Designing a minibinder for an MmcQ/YjbR family protein

The target is an MmcQ/YjbR family DNA-binding protein from Algimonas, or possibly one domain of it. Its site combines strands and loops bearing aromatic, aliphatic and polar side chains. All structures and binding outcomes here come from computation, not measurement.

Target sequence: MSVNTTTSDAHVHTVAIALTSAFMTEQWMGSHVYKVGDAERFKMFAILSPGQSKLTLKTASPDIADLLIQAGVAERNAHLPRGGWVALKLDLLSPDDVSERLTASHALVAATLPKVIQKKFGLD

Starting binder, 74 residues: QLRITKKTLKKAKKLHKKFLKKWEDDDDDDDDDEDVEEGGLSEDEQIVIKELKQFKNDKDGLDYAYSKFKEMAQ

Modelled complex:
Amino acid sequence: MSVNTTTSDAHVHTVAIALTSAFMTEQWMGSHVYKVGDAERFKMFAILSPGQSKLTLKTASPDIADLLIQAGVAERNAHLPRGGWVALKLDLLSPDDVSERLTASHALVAATLPKVIQKKFGLD
Amino acid sequence: QLRITKKTLKKAKKLHKKFLKKWEDDDDDDDDDEDVEEGGLSEDEQIVIKELKQFKNDKDGLDYAYSKFKEMAQ
Repeated sequence: MSVNTTTSDAHVHTVAIALTSAFMTEQWMGSHVYKVGDAERFKMFAILSPGQSKLTLKTASPDIADLLIQAGVAERNAHLPRGGWVALKLDLLSPDDVSERLTASHALVAATLPKVIQKKFGLD
Repeated sequence: QLRITKKTLKKAKKLHKKFLKKWEDDDDDDDDDEDVEEGGLSEDEQIVIKELKQFKNDKDGLDYAYSKFKEMAQ
């Protein structure tokens, strides 16, 4: 048995697309963008940069984001520098830790969808 | 790799600003200026416009998309 302290791109993809009403599109020259909702009404909850060991996702608050950055397991994403978003360093985080963060980001973002959409897709 | 011209970035900036106004609601910085064209757009201009419009209902996605295109401009 080995303790896995890194997280692969494949693990991220598998977990993210298994979340309720989640799907992925490739955008911005190969970024994997994970969205919750459907093609007509969605919000992104995670961005994977393939091969770069970085996963951008939303945390509960800017204070949480700052704590992760101070702990050295995350950094700012220059393209989204506020609002509780961070780029997690997949080389420093276990698959379980990353799965927990993906699940939390998905829930936080889904809660900002219109209530009728949340009910339609069982996001409430 | 997609190359973003200054002309394309100017269009992206106008669209980003226009769609952000949806979130602030009232002010129209107007985009009735000289730059909005539909015909004759290059393939990369069409991609940029499509992606920004795609995120008009997702403020964070809109900001991210615009910032990516800014990075890709010369």

Mutations are always in the binder, and the residues they contact belong to the target. Each variant is built on and compared with the baseline, the best design so far.

Problem: What does D28P+N57G+Y64F+E71S do? Loop residue Asp28 has no stable contact, while loop residue Asn57 rests on target Arg41. In helix 3, Tyr64 lies against Trp28, Met44, Ile47, His79 and Leu80, and Glu71 hydrogen-bonds to His79.

Solution: The variant is predicted to be beneficial and becomes the baseline. Phe64 keeps the same largely nonpolar neighbours, which may favor a ring without a hydroxyl. Gly57 and Ser71 only graze the target, and Pro28 stays free. Binder Trp23 gains contacts with Arg41, Lys43 and Pro114. No single mutation can take the credit.

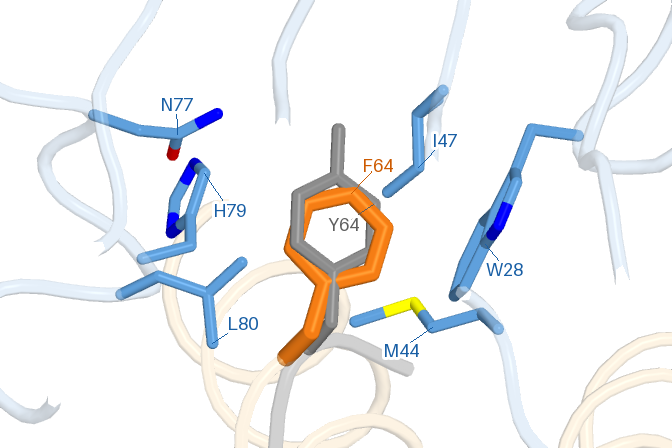
Y64F beside target Trp28, Met44, Ile47, His79 and Leu80, with the old side chain gray, the new one orange and target residues blue. Throughout, dashed lines are the polar contacts of just the one model drawn; the text follows the consensus of the predictions, so the two can differ.

Problem: How does E51L+K68R fare? Glu51, in helix 2, now hydrogen-bonds to target Gln27 and the Trp28 backbone. Lys68, in helix 3, lies against Trp28 and His79.

Solution: The modelled interaction gets much weaker. Leu51 touches Trp28 but cannot make those bonds, and binder Gln54 trades its bonds to Lys35 for one to Gln27. Arg68 keeps lysine's partners. These changes do not clearly explain so large a loss.

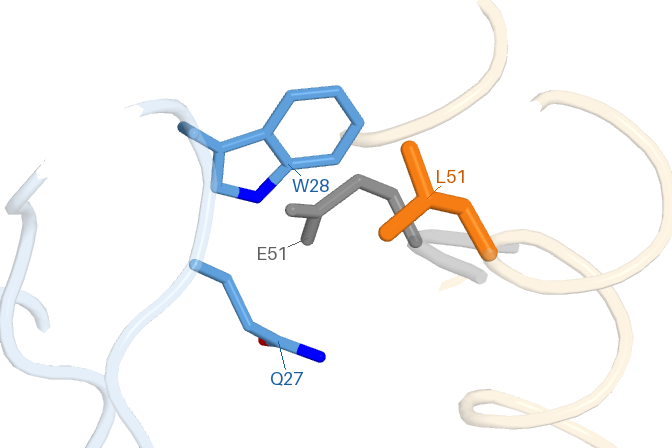
E51L beside target Gln27 and Trp28.

Problem: In helix 3, Asp60 forms a salt bridge with target Lys58 and a hydrogen bond with Trp85, while Asp63 brushes His79. What follows from D60V+D63Q?

Solution: The pair is predicted to be deleterious. Val60 still touches Trp85, and Gln63 remains peripheral. The likely cost is losing the carboxylate that served both lysine and tryptophan.

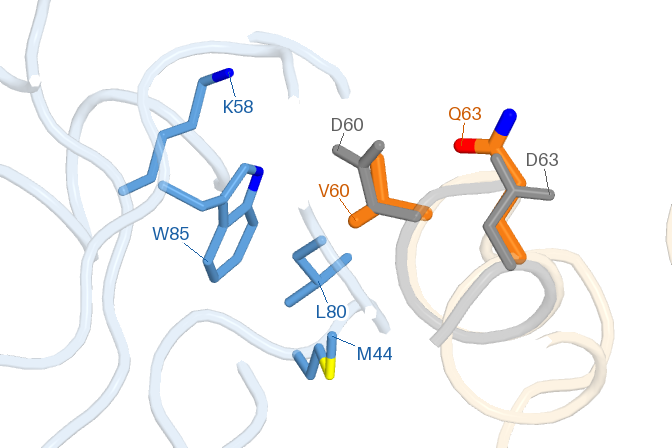
D60V+D63Q near target Lys58, Leu80 and Trp85.

Problem: What about E51A+Q54E+D58N+F64Y? Glu51 bonds to target Gln27 and Trp28, and Gln54, also in helix 2, to Lys35. Loop residue Asp58 touches Lys43 and bonds to the Met44 backbone. Phe64 occupies the nonpolar patch.

Solution: The predicted effect is strongly deleterious, and the binder cannot be placed reliably. Several polar contacts are altered as the hydroxyl returns at 64, so the cause is unresolved.

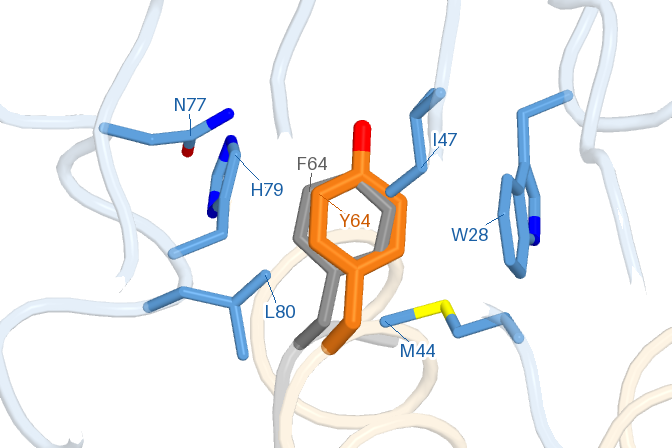
F64Y among target Trp28, Met44, Ile47, His79 and Leu80.

Problem: Phe55, in helix 2, contacts target Gln27, Val33 and Met44. Glu51 bonds to Gln27 and Trp28, and Lys68 meets Trp28 and His79. How does E51T+F55M+K68T compare?

Solution: The modelled interaction weakens. Thr51 touches Trp28, Met55 keeps only Met44, and Thr68 scarcely reaches His79. Reduced packing at 55 and 68 is a plausible reason.

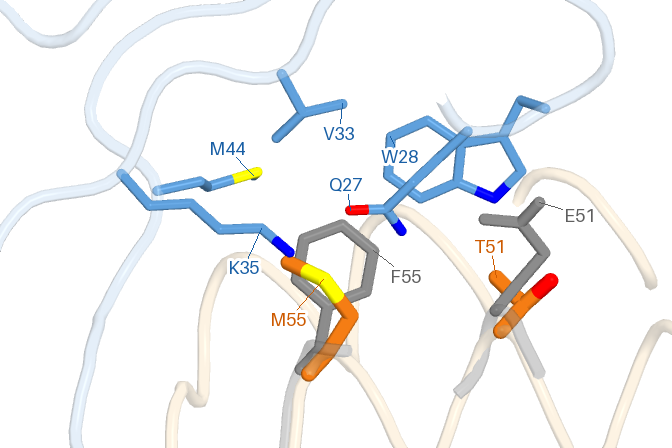
F55M+E51T near target Gln27, Trp28, Val33 and Met44.

Problem: What happens with K14R+E51T+F55Y? Lys14, in helix 1, has no lasting contact. Glu51 again starts out bonded to target Gln27 and Trp28, and Phe55 against Gln27, Val33 and Met44.

Solution: The modelled interaction gets stronger, and all three mutations enter the baseline. Tyr55 hydrogen-bonds to Gln27 and lies against Lys35, Phe42 and Met44. Thr51 touches Trp28, and Arg14 stays free. Tyrosine probably suits this mixed surface by offering both a ring and a hydroxyl, though its effect is not isolated.

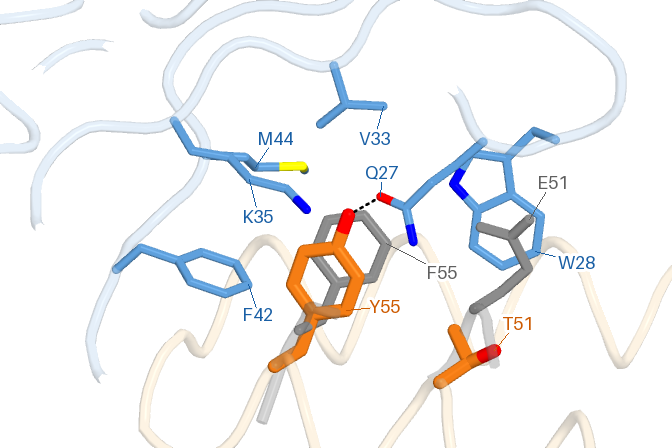
F55Y+E51T beside target Gln27, Trp28, Lys35, Phe42 and Met44.

Problem: Thr51 touches target Trp28, and Lys68 touches Trp28 and His79. What does T51F+K68W bring?

Solution: This pair is predicted to be highly deleterious. The binder shifts: Phe51 takes over the surface Tyr55 held, Tyr55 loses Gln27 and Lys35, and Trp68 meets Trp28, Val33 and Ile47. The added rings may be too bulky for the earlier arrangement.

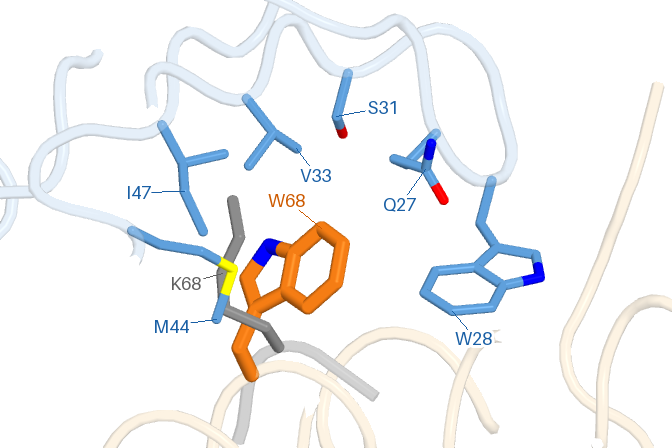
K68W near target Trp28, Val33 and Ile47, with the old binder laid onto the new pose.

Problem: How does helix 3 respond to D63G+S67Q+K68L? Asp63 grazes target His79, Ser67 hydrogen-bonds to it, and Lys68 contacts both it and Trp28.

Solution: The modelled interaction becomes weaker. Gln67 touches His79 without the bond, Leu68 keeps only Trp28, and binder Met72 loses Trp28. A looser hold on His79 may be responsible, and glycine could also destabilize the helix.

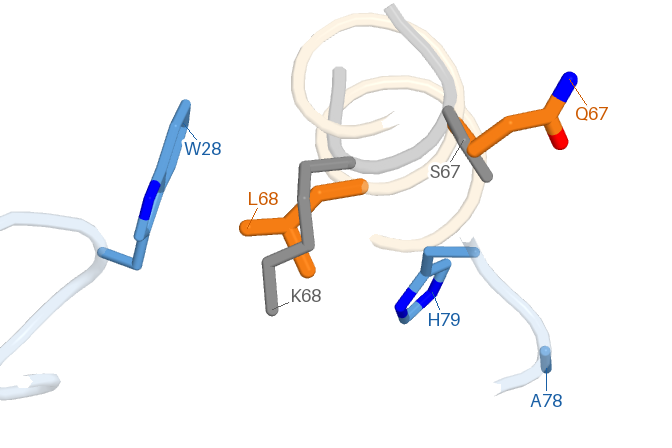
K68L+S67Q near target Trp28, Ala78 and His79.

Problem: Terminal Gln1 brushes target Met29, Asp58 bonds to the Met44 backbone, and Phe64 sits in the nonpolar patch. What is the effect of Q1L+D58Y+F64I?

Solution: It is predicted to be severely deleterious, leaving no dependable binding geometry. Losing either the aspartate's bond or the flat ring at 64 could matter, but there are no contacts to settle it.

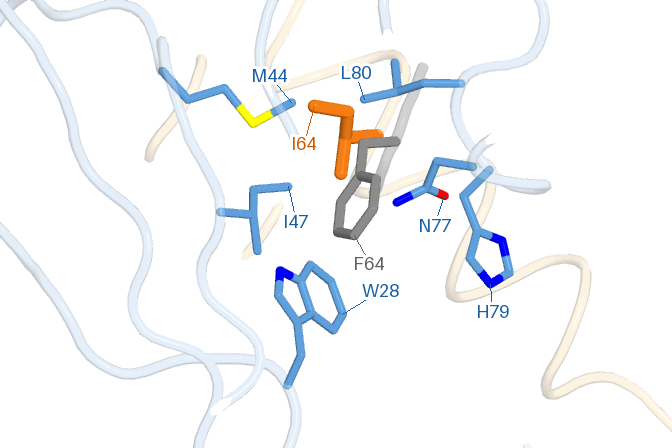
F64I near target Trp28, Met44, Ile47 and His79, with the variant laid onto the earlier design's pose.

Problem: What does W23I+D31E do? Trp23, in helix 1, rests on target Arg41, Leu113 and Pro114. Loop residue Asp31 has no regular partner.

Solution: The change is predicted to be beneficial and is carried into the baseline. Neither new residue holds a contact, but binder Asp29 gains a salt bridge with Arg41. Removing the large ring may let the acidic loop reach that arginine.

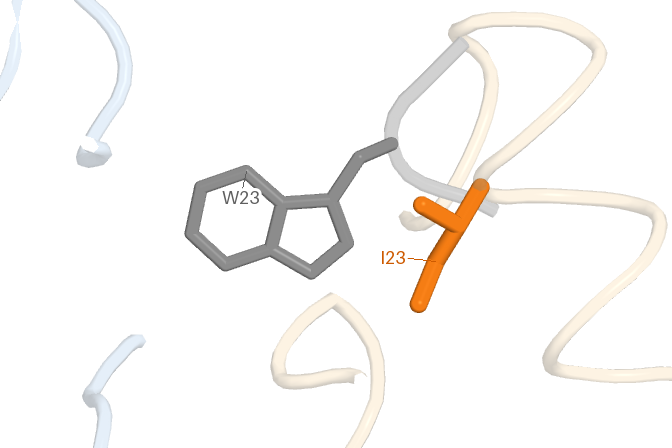
W23I, with the old binder laid onto the new pose and no target residue close enough to draw.

Problem: Asp29 pairs with target Arg41, Gln54 now bonds to Gln27 and touches Phe42, Gly57 skims Arg41 and Lys43, and Lys68 meets Trp28 and His79. How does D29Q+Q54I+G57W+K68H fare?

Solution: The modelled interaction is far weaker. Gln29 loses the salt bridge, and Ile54 keeps only Phe42. Trp57 rests on Arg41, and His68 retains lysine's partners. The new packing apparently fails to repay the lost polar contacts.

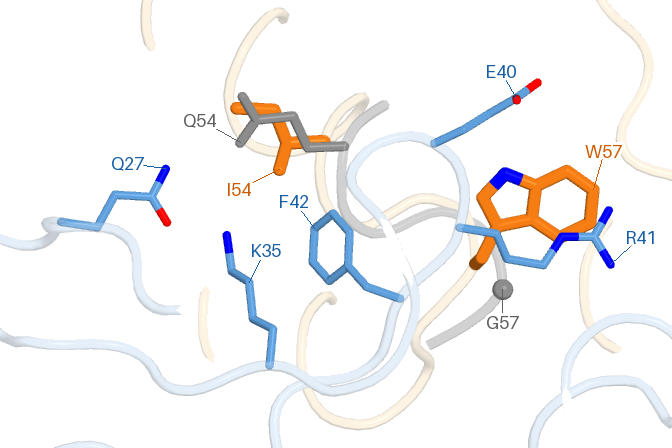
Q54I+G57W near target Gln27, Arg41 and Phe42.

Problem: What results from Y55R+K56E+S67G+F69L? Tyr55 bonds to target Gln27, and loop residue Lys56 grazes Glu40, Arg41 and Phe42. In helix 3, Ser67 bonds to His79 and Phe69 touches Trp28.

Solution: A strongly deleterious effect is predicted, with no trustworthy placement. Arg55 would bring positive charge near Lys35, and both rings and the serine hydroxyl are gone, so several causes are possible.

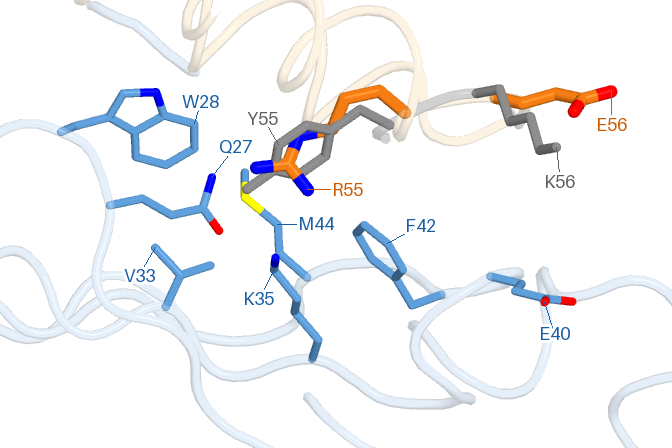
Y55R+K56E near target Gln27, Lys35, Glu40 and Phe42.

Problem: Tyr55 spans target Gln27, Lys35, Phe42 and Met44, while Lys56 lightly touches the Glu40 region. What about Y55I+K56R?

Solution: The modelled interaction gets weaker. Ile55 reaches only Phe42, Arg56 has no stable partner, and binder Gln54 loses Gln27 and Phe42. A short, branched side chain probably cannot cover the ring's surface.

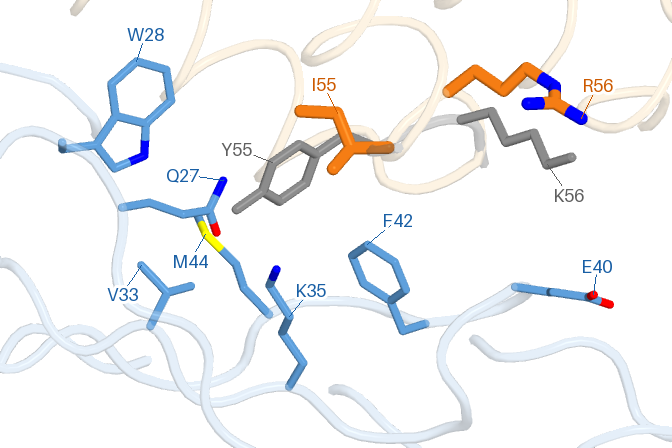
Y55I+K56R near target Gln27, Glu40, Phe42 and Met44.

Problem: How does Q1F+Y55L+D58I+S71Y compare? Gln1 now rests on target Met29, Tyr55 bonds to Gln27, Asp58 bonds to the Met44 backbone, and Ser71 grazes His79.

Solution: The variant is predicted to be very deleterious, and its position is uncertain. Neither Leu55 nor Ile58 can make a side-chain hydrogen bond, which may contribute.

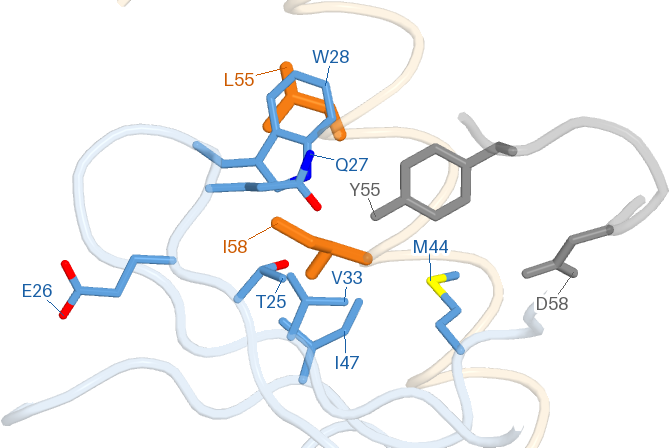
Y55L+D58I near target Gln27, Trp28 and Met44, with the variant laid onto the earlier design's pose.

Problem: Lys56 skims target Glu40, Arg41 and Phe42, and Lys68 lies against Trp28 and His79. What does K56R+K68M do?

Solution: It is predicted to be neutral, so the baseline stands. Arg56 bonds to the Glu40 backbone, and Met68 keeps both partners. This suggests that a long, unbranched shape matters more than charge at 68, although the mutations could offset each other.

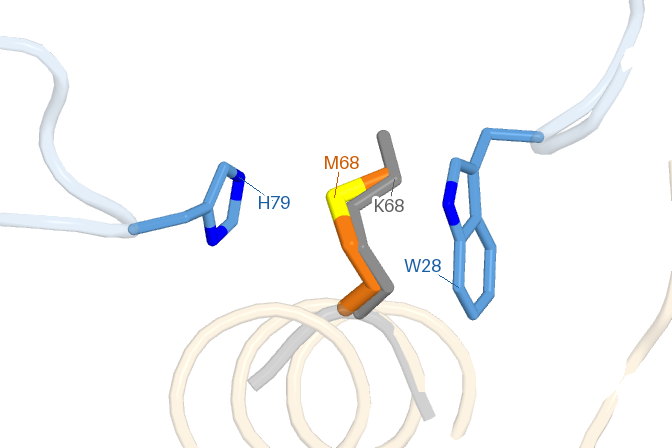
K68M beside target Trp28 and His79.

Problem: What follows from Y55H+K68S? Tyr55 covers target Gln27, Lys35, Phe42 and Met44, and Lys68 contacts Trp28 and His79.

Solution: The modelled interaction weakens sharply. His55 keeps the Gln27 bond and touches Trp28 and Phe42, but loses Lys35 and Met44. Ser68 loses His79. Binder Asp60 also gives up its salt bridge, and Phe69 its Trp28 contact. The smaller side chains seem to loosen the wider interface.

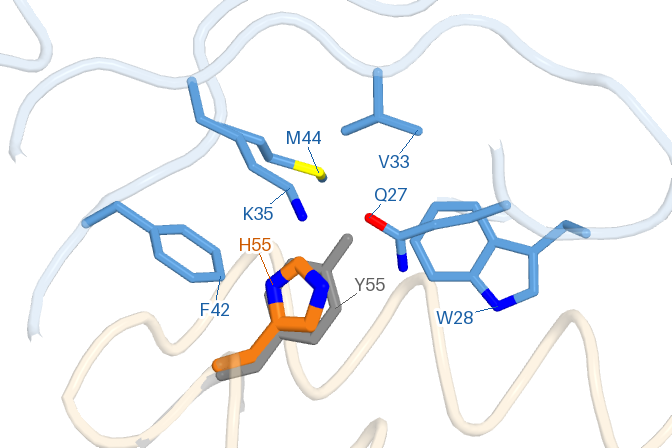
Y55H near target Gln27, Trp28, Phe42 and Met44.

Problem: Tyr55 hydrogen-bonds to target Gln27, and Phe69 leans on Trp28. How does Y55F+F69V fare?

Solution: The prediction is strongly deleterious. Phe55 keeps the packing without the bond, Val69 loses Trp28, and binder Lys59 comes near the like-charged target Arg82. Earlier baselines tolerated Phe55, so the loss at 69 may well share the blame.

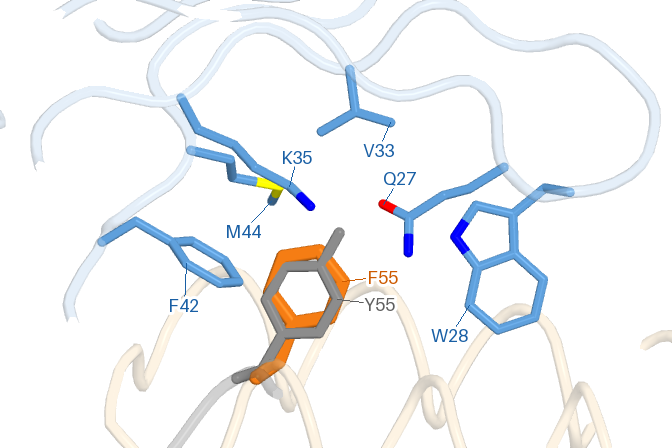
Y55F beside target Gln27, Lys35, Phe42 and Met44.

Problem: Ala65 and Phe69, both in helix 3, touch target Trp28. What is the effect of A65M+F69Y?

Solution: The modelled interaction is weaker. Met65 still touches Trp28, but Tyr69 and binder Thr51 lose it. Binder Tyr55 gains a bond to Lys35, while Gln54 loses its bond to Gln27. Extra bulk may disturb the fit around the tryptophan.

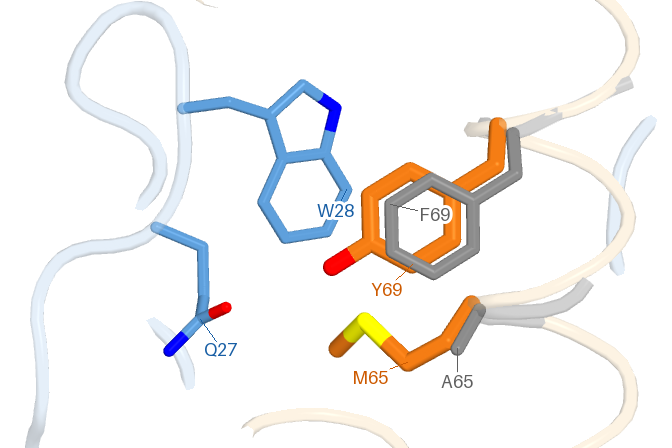
A65M+F69Y near target Gln27 and Trp28.

The best design is the baseline established by W23I+D31E. Relative to the start it carries K14R+W23I+D28P+D31E+E51T+F55Y+N57G+Y64F+E71S. Its predicted binding is far stronger, and its interface is modelled with confidence.

Final binder: QLRITKKTLKKAKRLHKKFLKKIEDDDPDDEDDEDVEEGGLSEDEQIVIKTLKQYKGDKDGLDFAYSKFKSMAQ

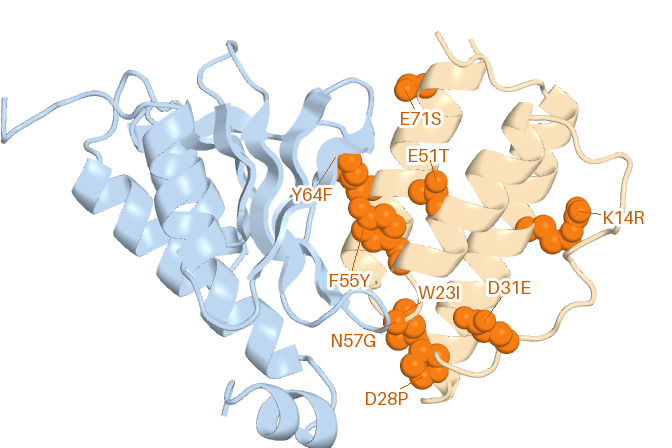
The final complex, with the target pale blue, the binder pale orange and side chains that differ from the start as orange spheres.

The predictions favor a close fit around target Trp28. On the binder, that means Phe64 in the nonpolar patch, compact Thr51 and Ala65, Phe69 and Met72 alongside, and a long, unbranched lysine or methionine at 68 that also reaches target His79. Binder position 55 does best with tyrosine, combining broad packing with a bond to target Gln27.

They also favor polar partners around this core: binder Gln54 for target Gln27, Asp58 for the Met44 backbone, Asp60 for Lys58 and Trp85, Ser67 for His79, and Asp29 for Arg41. Because mutations came in groups, each preference remains an inference. The changes to avoid, by these predictions, are added bulk around target Trp28, smaller or nonaromatic residues at binder positions 55, 64 and 69, short side chains at 68, and nonpolar replacements for the interface aspartates.